The target is a winged helix-turn-helix domain-containing protein from Haloferacales.

Target sequence: MQIPSQAELERFFGEDQAEEVQFLETVATWPSLRILEYLYANEPVTTGDLARGINMDMRDVKDRLEALEKQGVVSNHNGDWNTQSDKIQMTVRRGDDHIEISHVIGASSNPTDKSTKGIVSRLSRFLNPFQ

Starting minibinder sequence: DNIEITQIMERDGSITLIQTPEDRRRFRAALIERLGPGYDPVKQRDQVQEVMADFFLKVLREALNN

Computed backbone of the complex, before any changes:
């Protein structure tokens, strides 16, 4: 099953919701989750150390780290990668009349962590009376 | 079809919350298909996590196309 193109997503769901789908497709894939799990346990790390640690091709790791960086999930400082948050939550809901796709970025359950903001966006589809 | 599935990544580990009994059955079927009915979720943690991630994205793609 193939996702709609970016242009189709923007047409049907708007630009903000197309970006949300892109976030989930980028972050929720197993290679990205492996990277995040490794970073949580070992950060800061270089691209090379990460690739060796998860036994993944260095070019693929680099491309995925850059995609994650564009989504605001990781950052690079002088060759060292770190996560930007302690928690990422991603949700897909589909009811009879609507689809909700969202993510929330936040702190861990530790109350002394750096301040965080929940980022939640919703996708609502206007009800078609001929449905 | 009501669908609700949540993937949570934290420093202390990850969790997938599957709200409906139907989707829980589908996920269990996916585990059995890929890993066999006798799979060990402790010894095969990484494989289970991969099936979870694949299932989450499958649900996303179904929601977008229906």
């Amino acid at each position: 099953m193939q996702i709609p193109s970016q242009a189709e997503l923007e047409r049907f769901f708007g630009e903000d919701q197309a970006e949300e789908v892109q976030f989930l497709e980028t972050v929720a894939t197993w290679p990205s989750l492996r990277i995040l799990e490794y970073l949580y346990a070992n950060e800061p790390v270089t691209t090379g150390d990460l690739a060796r640690g998860i036994n993944m091709d260095m070019r693929d790791v680099k491309d995925r780290l850059e995609a994650l960086e564009k989504q605001g999930v990781v950052s690079n400082h002088n060759g060292d990668w770190n996560t930007q948050s302690d928690k990422i939550q991603m949700t897909v809901r589909r009811g009879d009349d609507h689809i909700e796709i969202s993510h929330v970025i936040g702190a861990s359950s530790n109350p002394t962590d750096k301040s965080t903001k929940g980022i939640v966006s919703r996708l609502s589809r206007f009800l078609n009376p001929f449905q | 079809d009501n669908i609700e599935i949540t993937q949570i990544m934290e420093r202390d580990g990850s969790i997938t919350l599957i709200q409906t009994p139907e989707d829980r059955r589908r996920f269990r079927a996916a585990l059995i298909e890929r890993l066999g009915p006798g799979y060990d979720p402790v010894k095969q943690r990484d494989q289970v996590q991969e099936v979870m991630a694949d299932f989450f994205l499958k649900v996303l793609r179904e929601a977008l196309n229906n």

Every structure and every effect on binding described here comes from computational prediction, not from measurement.

## Mutant 1: A53Y

With the starting design as the template, how does the binder substitution A53Y rate for binding?

Result: Very harmful, the prediction says. A53, in the binder's second helix, rests against target W30. Tyrosine reaches further, to target A28, T29 and L33 as well, but binder E4 loses its salt bridge to target R93, and binder M9 trades target Y40 for V27 and M90. The ring probably needs more room than this spot offers, so the template keeps alanine.

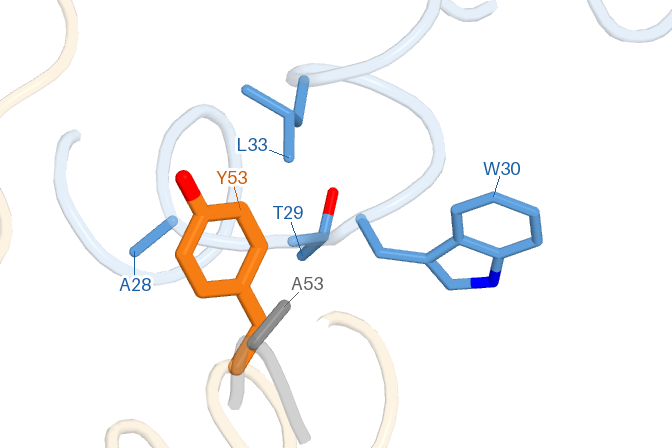
A53Y beside target A28, T29, W30 and L33, with the old side chain gray, the new one orange and target residues blue. Dashes in these pictures mark polar contacts in a single prediction; the discussion ignores those that don't recur across predictions.

## Mutant 2: E62D

What does E62D do to the strength of the complex?

Result: Nothing notable is predicted. Binder E62, in the second helix, only grazes target M1, and the shorter aspartate finds no lasting partner. Binder M9 also lets go of target Y40, at no evident cost. The template is unchanged.

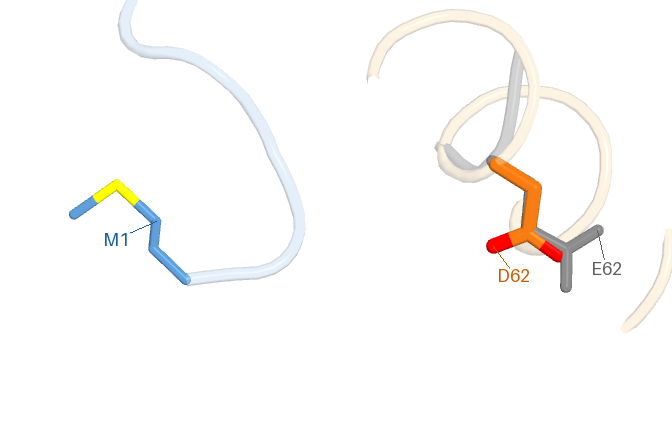
E62D with target M1.

## Mutant 3: N65T

True or false: the N65T mutant and the template bind the target about equally?

Result: True, as modelled. At the end of the binder's second helix, N65 hydrogen-bonds to the backbone of target Q2. Threonine leans on target M1 instead, and the salt bridge from binder E4 to target R93 disappears. Neither polar contact seems essential, but the exchange brings no advantage and N65 stays.

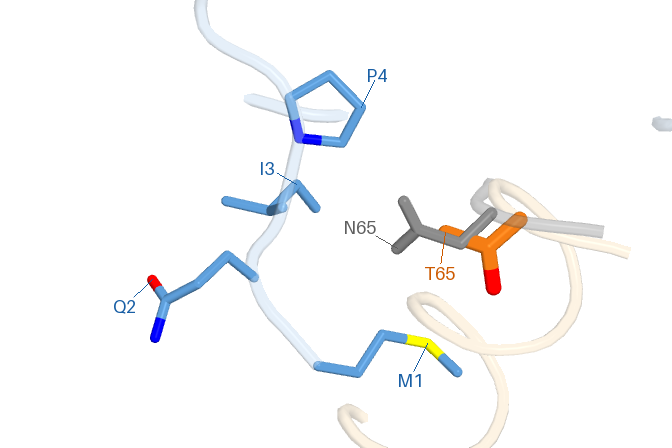
N65T alongside target M1, Q2, I3 and P4.

## Mutant 4: I8V

If the template acquires I8V, which way does binding move?

Result: Nowhere much; predicted binding stays flat. Binder I8, on the first strand, lies against target K87 and Q89, and valine does the same. Both are beta-branched residues suited to strands, and isoleucine's extra carbon appears dispensable. The template retains I8.

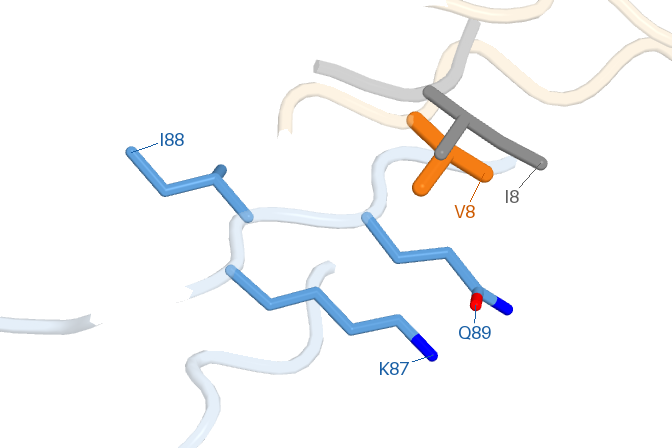
I8V next to target K87, I88 and Q89.

## Mutant 5: F56I

After F56I, does the binder hold the target more or less avidly?

Result: Far less avidly, by prediction. From the binder's second helix, F56 nestles among target L24, A28, M90 and V92. With isoleucine, the binder cannot be placed reliably on the target. A shorter, branched side chain presumably cannot fill this hydrophobic patch as the flat ring does, and F56 stays.

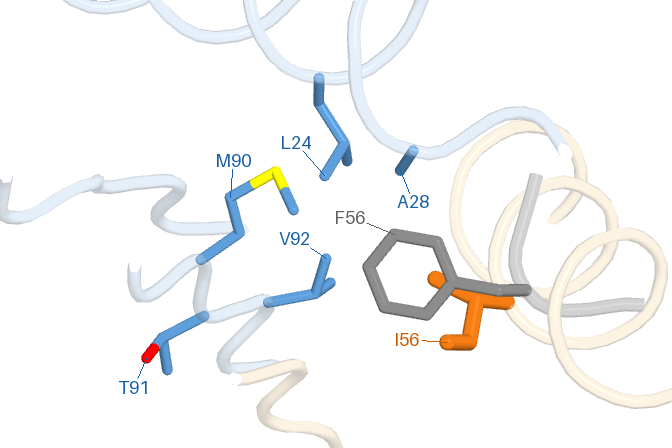
F56I with target L24, A28, M90, T91 and V92.

## Mutant 6: F27L

How does F27L rate as a modification to binding?

Result: Beneficial, according to the prediction. F27, in the binder's first helix, has no consistent target contact, whereas leucine meets target L127. Elsewhere, binder I5 and M9 gain packing against target V92 and L36 respectively, and the backbone of binder D1 hydrogen-bonds to target R94. Leucine may both supply a hydrophobic contact and let the first strand settle more closely. This mutant becomes the template.

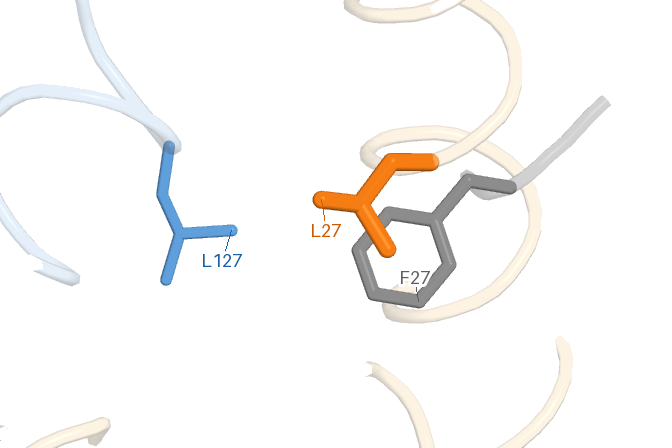
F27L with target L127.

## Mutant 7: R11P

What effect does R11P have on the strength of the complex?

Result: It is predicted to weaken it greatly. Binder R11, in the loop after the first strand, forms salt bridges with target E43 and D86, lies against Y40, and hydrogen-bonds to T83 and the D86 backbone. Proline has neither the positive charge nor a backbone NH, and it restricts the loop, which may explain why the mutant has no dependable bound arrangement. R11 stays.

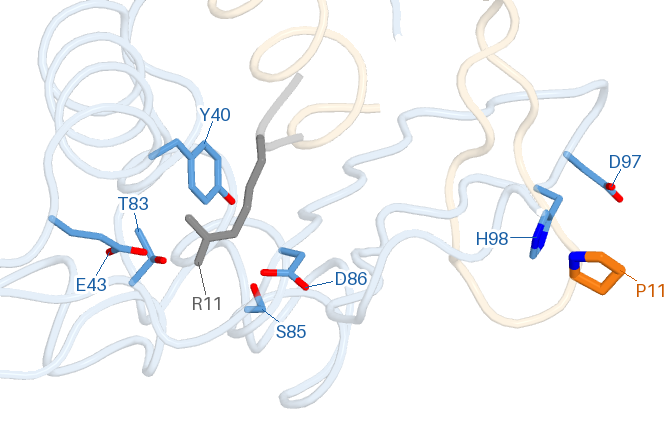
R11P laid onto the template's pose, near target Y40, E43, T83 and D86.

## Mutant 8: L64A

Claim: the L64A mutant binds about as well as the template. True or false?

Result: False; its computed binding is far worse. Late in the binder's second helix, L64 sits in a hydrophobic cluster of target P4, L9, F13, V21 and I99. Alanine reaches only F13. The binder shifts, and its D1, I5 and M9 lose the contacts gained with F27L, although its E4 picks up target T91. Leucine's bulk appears to anchor this end of the helix, and it is kept.

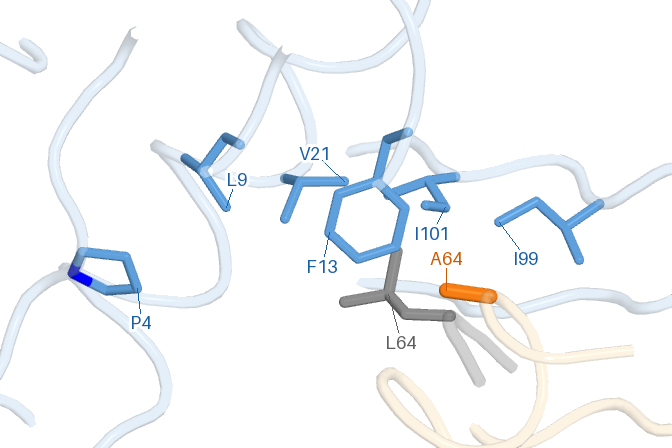
L64A among target P4, L9, F13, V21, I99 and I101.

## Mutant 9: L60Y

Suppose the template takes on L60Y. In which direction does binding go?

Result: Steeply downward, in the prediction. Binder L60, in the second helix, touches target L24, E25, V92 and I101. Tyrosine keeps these neighbors and adds a hydrogen bond to E25. However, the binder moves, and its D1, I5 and D46 part from target R94, V92 and W30 respectively. The larger, more polar side chain probably fits only at the expense of the wider interface. L60 stays.

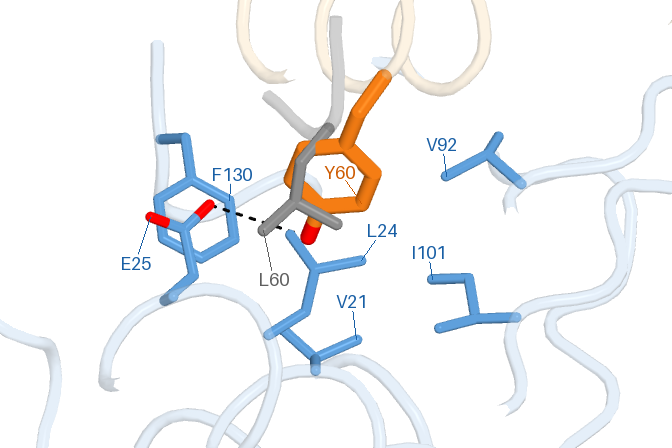
L60Y with target V21, L24, E25, V92, I101 and F130.

## Mutant 10: L31K

With L31K, is the target bound more or less avidly?

Result: Much less avidly, as modelled. L31, in the binder's first helix, merely brushes target L127, yet the lysine mutant finds no convincing placement. So faint a contact does not explain the loss; one possibility is that a charge here disturbs the binder's own hydrophobic packing. The template keeps L31.

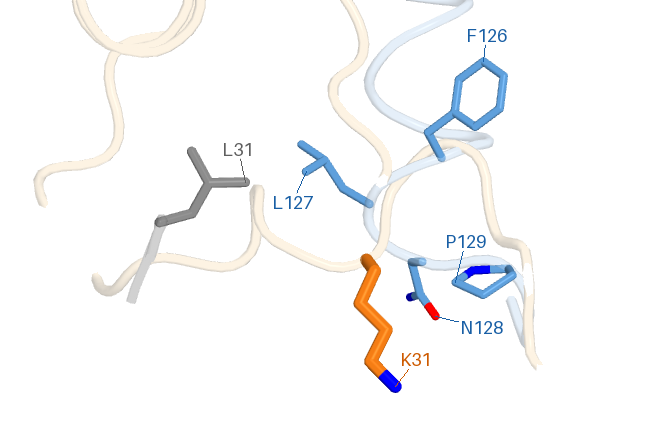
L31K laid onto the template's pose, beside target F126, L127, N128 and P129.

## Mutant 11: L17I

How should L17I be rated for its effect on binding?

Result: Neutral, on the computed evidence. At this position on the binder's second strand, neither leucine nor isoleucine keeps up a contact with the target. Their matching size and hydrophobicity probably make them interchangeable, and the template stays as it is.

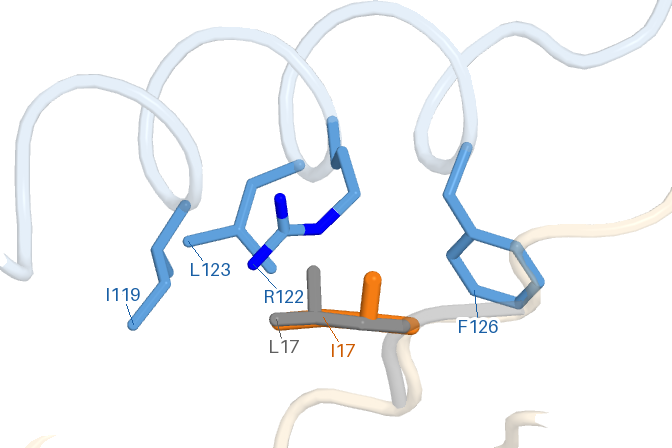
L17I with target I119, R122, L123 and F126.

## Mutant 12: F56L

What happens to the strength of the complex with F56L?

Result: It is expected to fall sharply. Of the ring's target partners L24, A28, M90 and V92, leucine retains only V92. The binder shifts, losing the hydrogen bond from its D1 to target R94 and the packing of its I5 against target V92. Leucine is not beta-branched, so the fault it shares with isoleucine is more likely the missing ring. F56 remains.

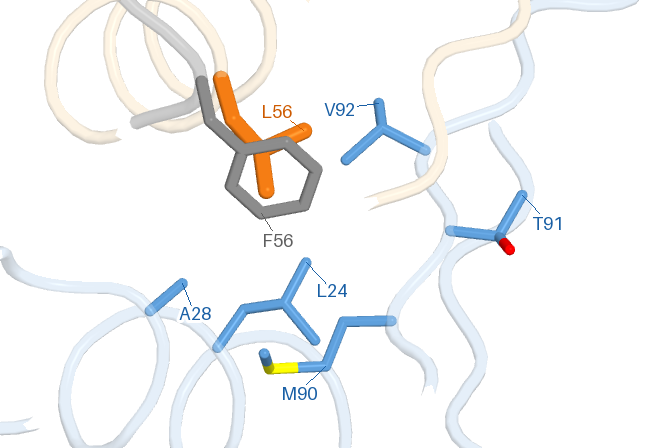
F56L with target L24, A28, M90, T91 and V92.

## Mutant 13: M52Q

True or false: M52Q leaves binding about equal to the template's?

Result: False; the mutant is predicted to bind better. Neither methionine nor glutamine at this second-helix position steadily touches the target, but the binder repositions. Its E4 gains packing against target T91 and R93, and its I15 against target L33. Meanwhile, binder D1 loses its hydrogen bond to target R94, and binder I3 and Q7 lose packing against target R94 and M90 respectively. The benefit seems indirect, and the contacts do not reveal its cause. This mutant, which also carries F27L, becomes the template.

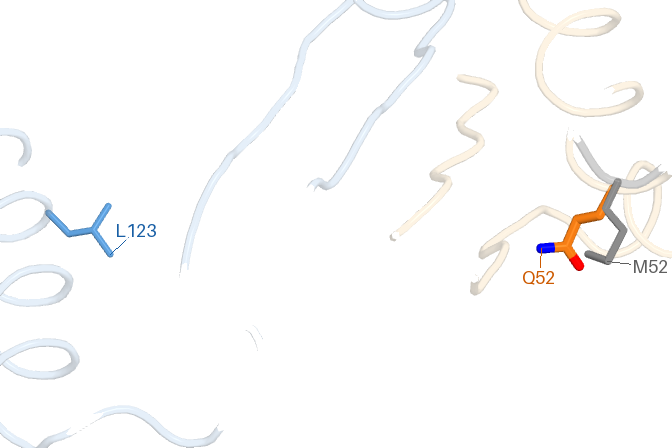
M52Q with target L123.

## Mutant 14: I5Q

If I5Q enters the template, where does binding head?

Result: Downward, the prediction indicates. Binder I5, on the first strand, pairs with target V92 through backbone hydrogen bonding and also packs against it. Glutamine preserves the pairing but loses the packing, suggesting that a polar side chain is a poorer neighbor for this valine. I5 is kept.

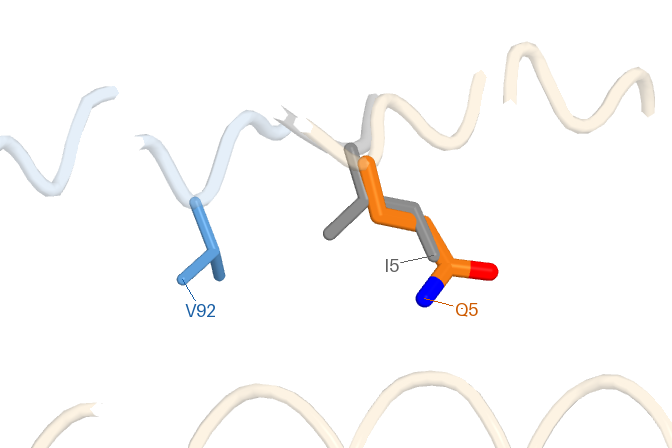
I5Q beside target V92.

## Mutant 15: F56R

Does F56R make the binder engage the target more or less avidly?

Result: Far less avidly, by computation. No trustworthy bound arrangement emerges. Arginine is large, but it would bring a charge to the nonpolar patch of target L24, A28, M90 and V92, so size alone seems insufficient to replace phenylalanine. The template is unchanged.

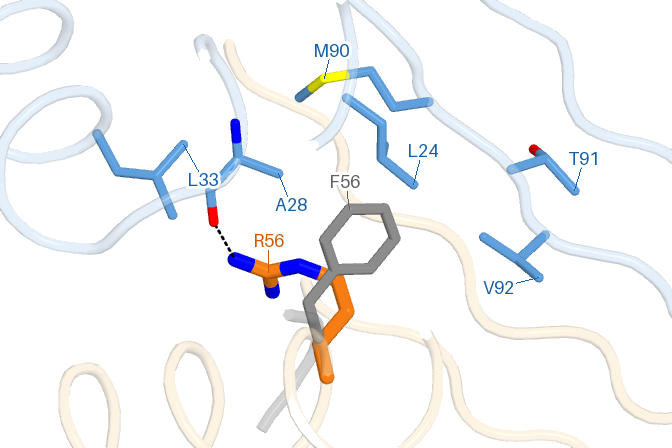
F56R with target L24, A28, L33, M90, T91 and V92.

## Mutant 16: F56V

How does F56V rate as a change to binding?

Result: Strongly harmful, as predicted. Valine holds none of the ring's contacts with target L24, A28, M90 and V92, presumably because it is too short. New packing of binder Q7 against target M90, and of binder L60 against target I3, does not compensate. F56 stays.

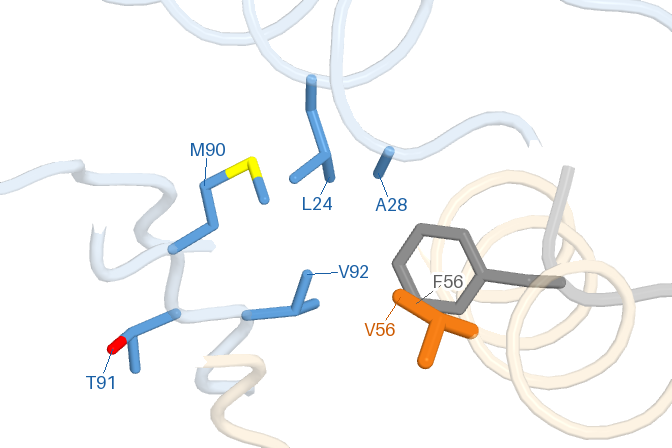
F56V with target L24, A28, M90, T91 and V92.

## What the target wants

The best design carries F27L and M52Q. It is predicted to bind far better than the starting design, with a confidently modelled interface.

Final sequence: DNIEITQIMERDGSITLIQTPEDRRRLRAALIERLGPGYDPVKQRDQVQEVQADFFLKVLREALNN

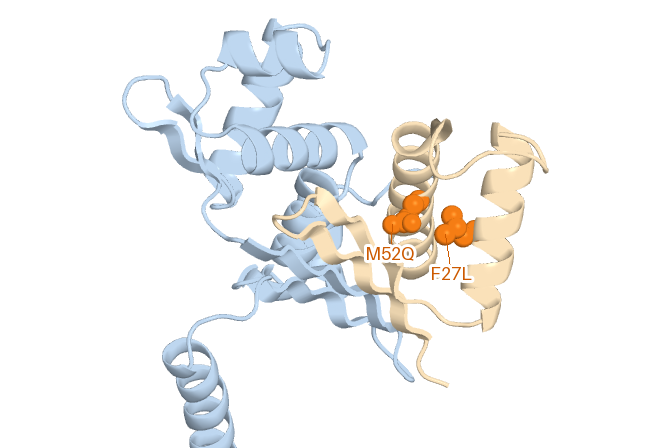
The whole final complex, with the target pale blue, the binder pale orange and the side chains that differ from the start as orange spheres.

The predictions favor a binder whose first strand pairs its I3, I5, Q7 and M9 with the backbone of target R94, V92, M90 and I88. Binder position 5 does better with hydrophobic isoleucine than with glutamine. Just beyond the strand, binder R11 complements target E43 and D86, though proline is the only alternative tried.

On the binder's second helix, the predictions favor phenylalanine at 56, leucines at 60 and 64 for the target's hydrophobic surface, and a small residue at 53 beside target W30. Leucine at binder position 27 and glutamine at 52 improve predicted binding, the latter apparently indirectly. The modest substitutions tried at binder positions 8, 17, 62 and 65 make little difference.

The changes to avoid in the binder are aliphatic residues or arginine at 56, tyrosine at 53 or 60, alanine at 64, proline at 11 and lysine at 31. Extra contacts at one position are no guarantee of better predicted binding when the rest of the interface has to adjust around them.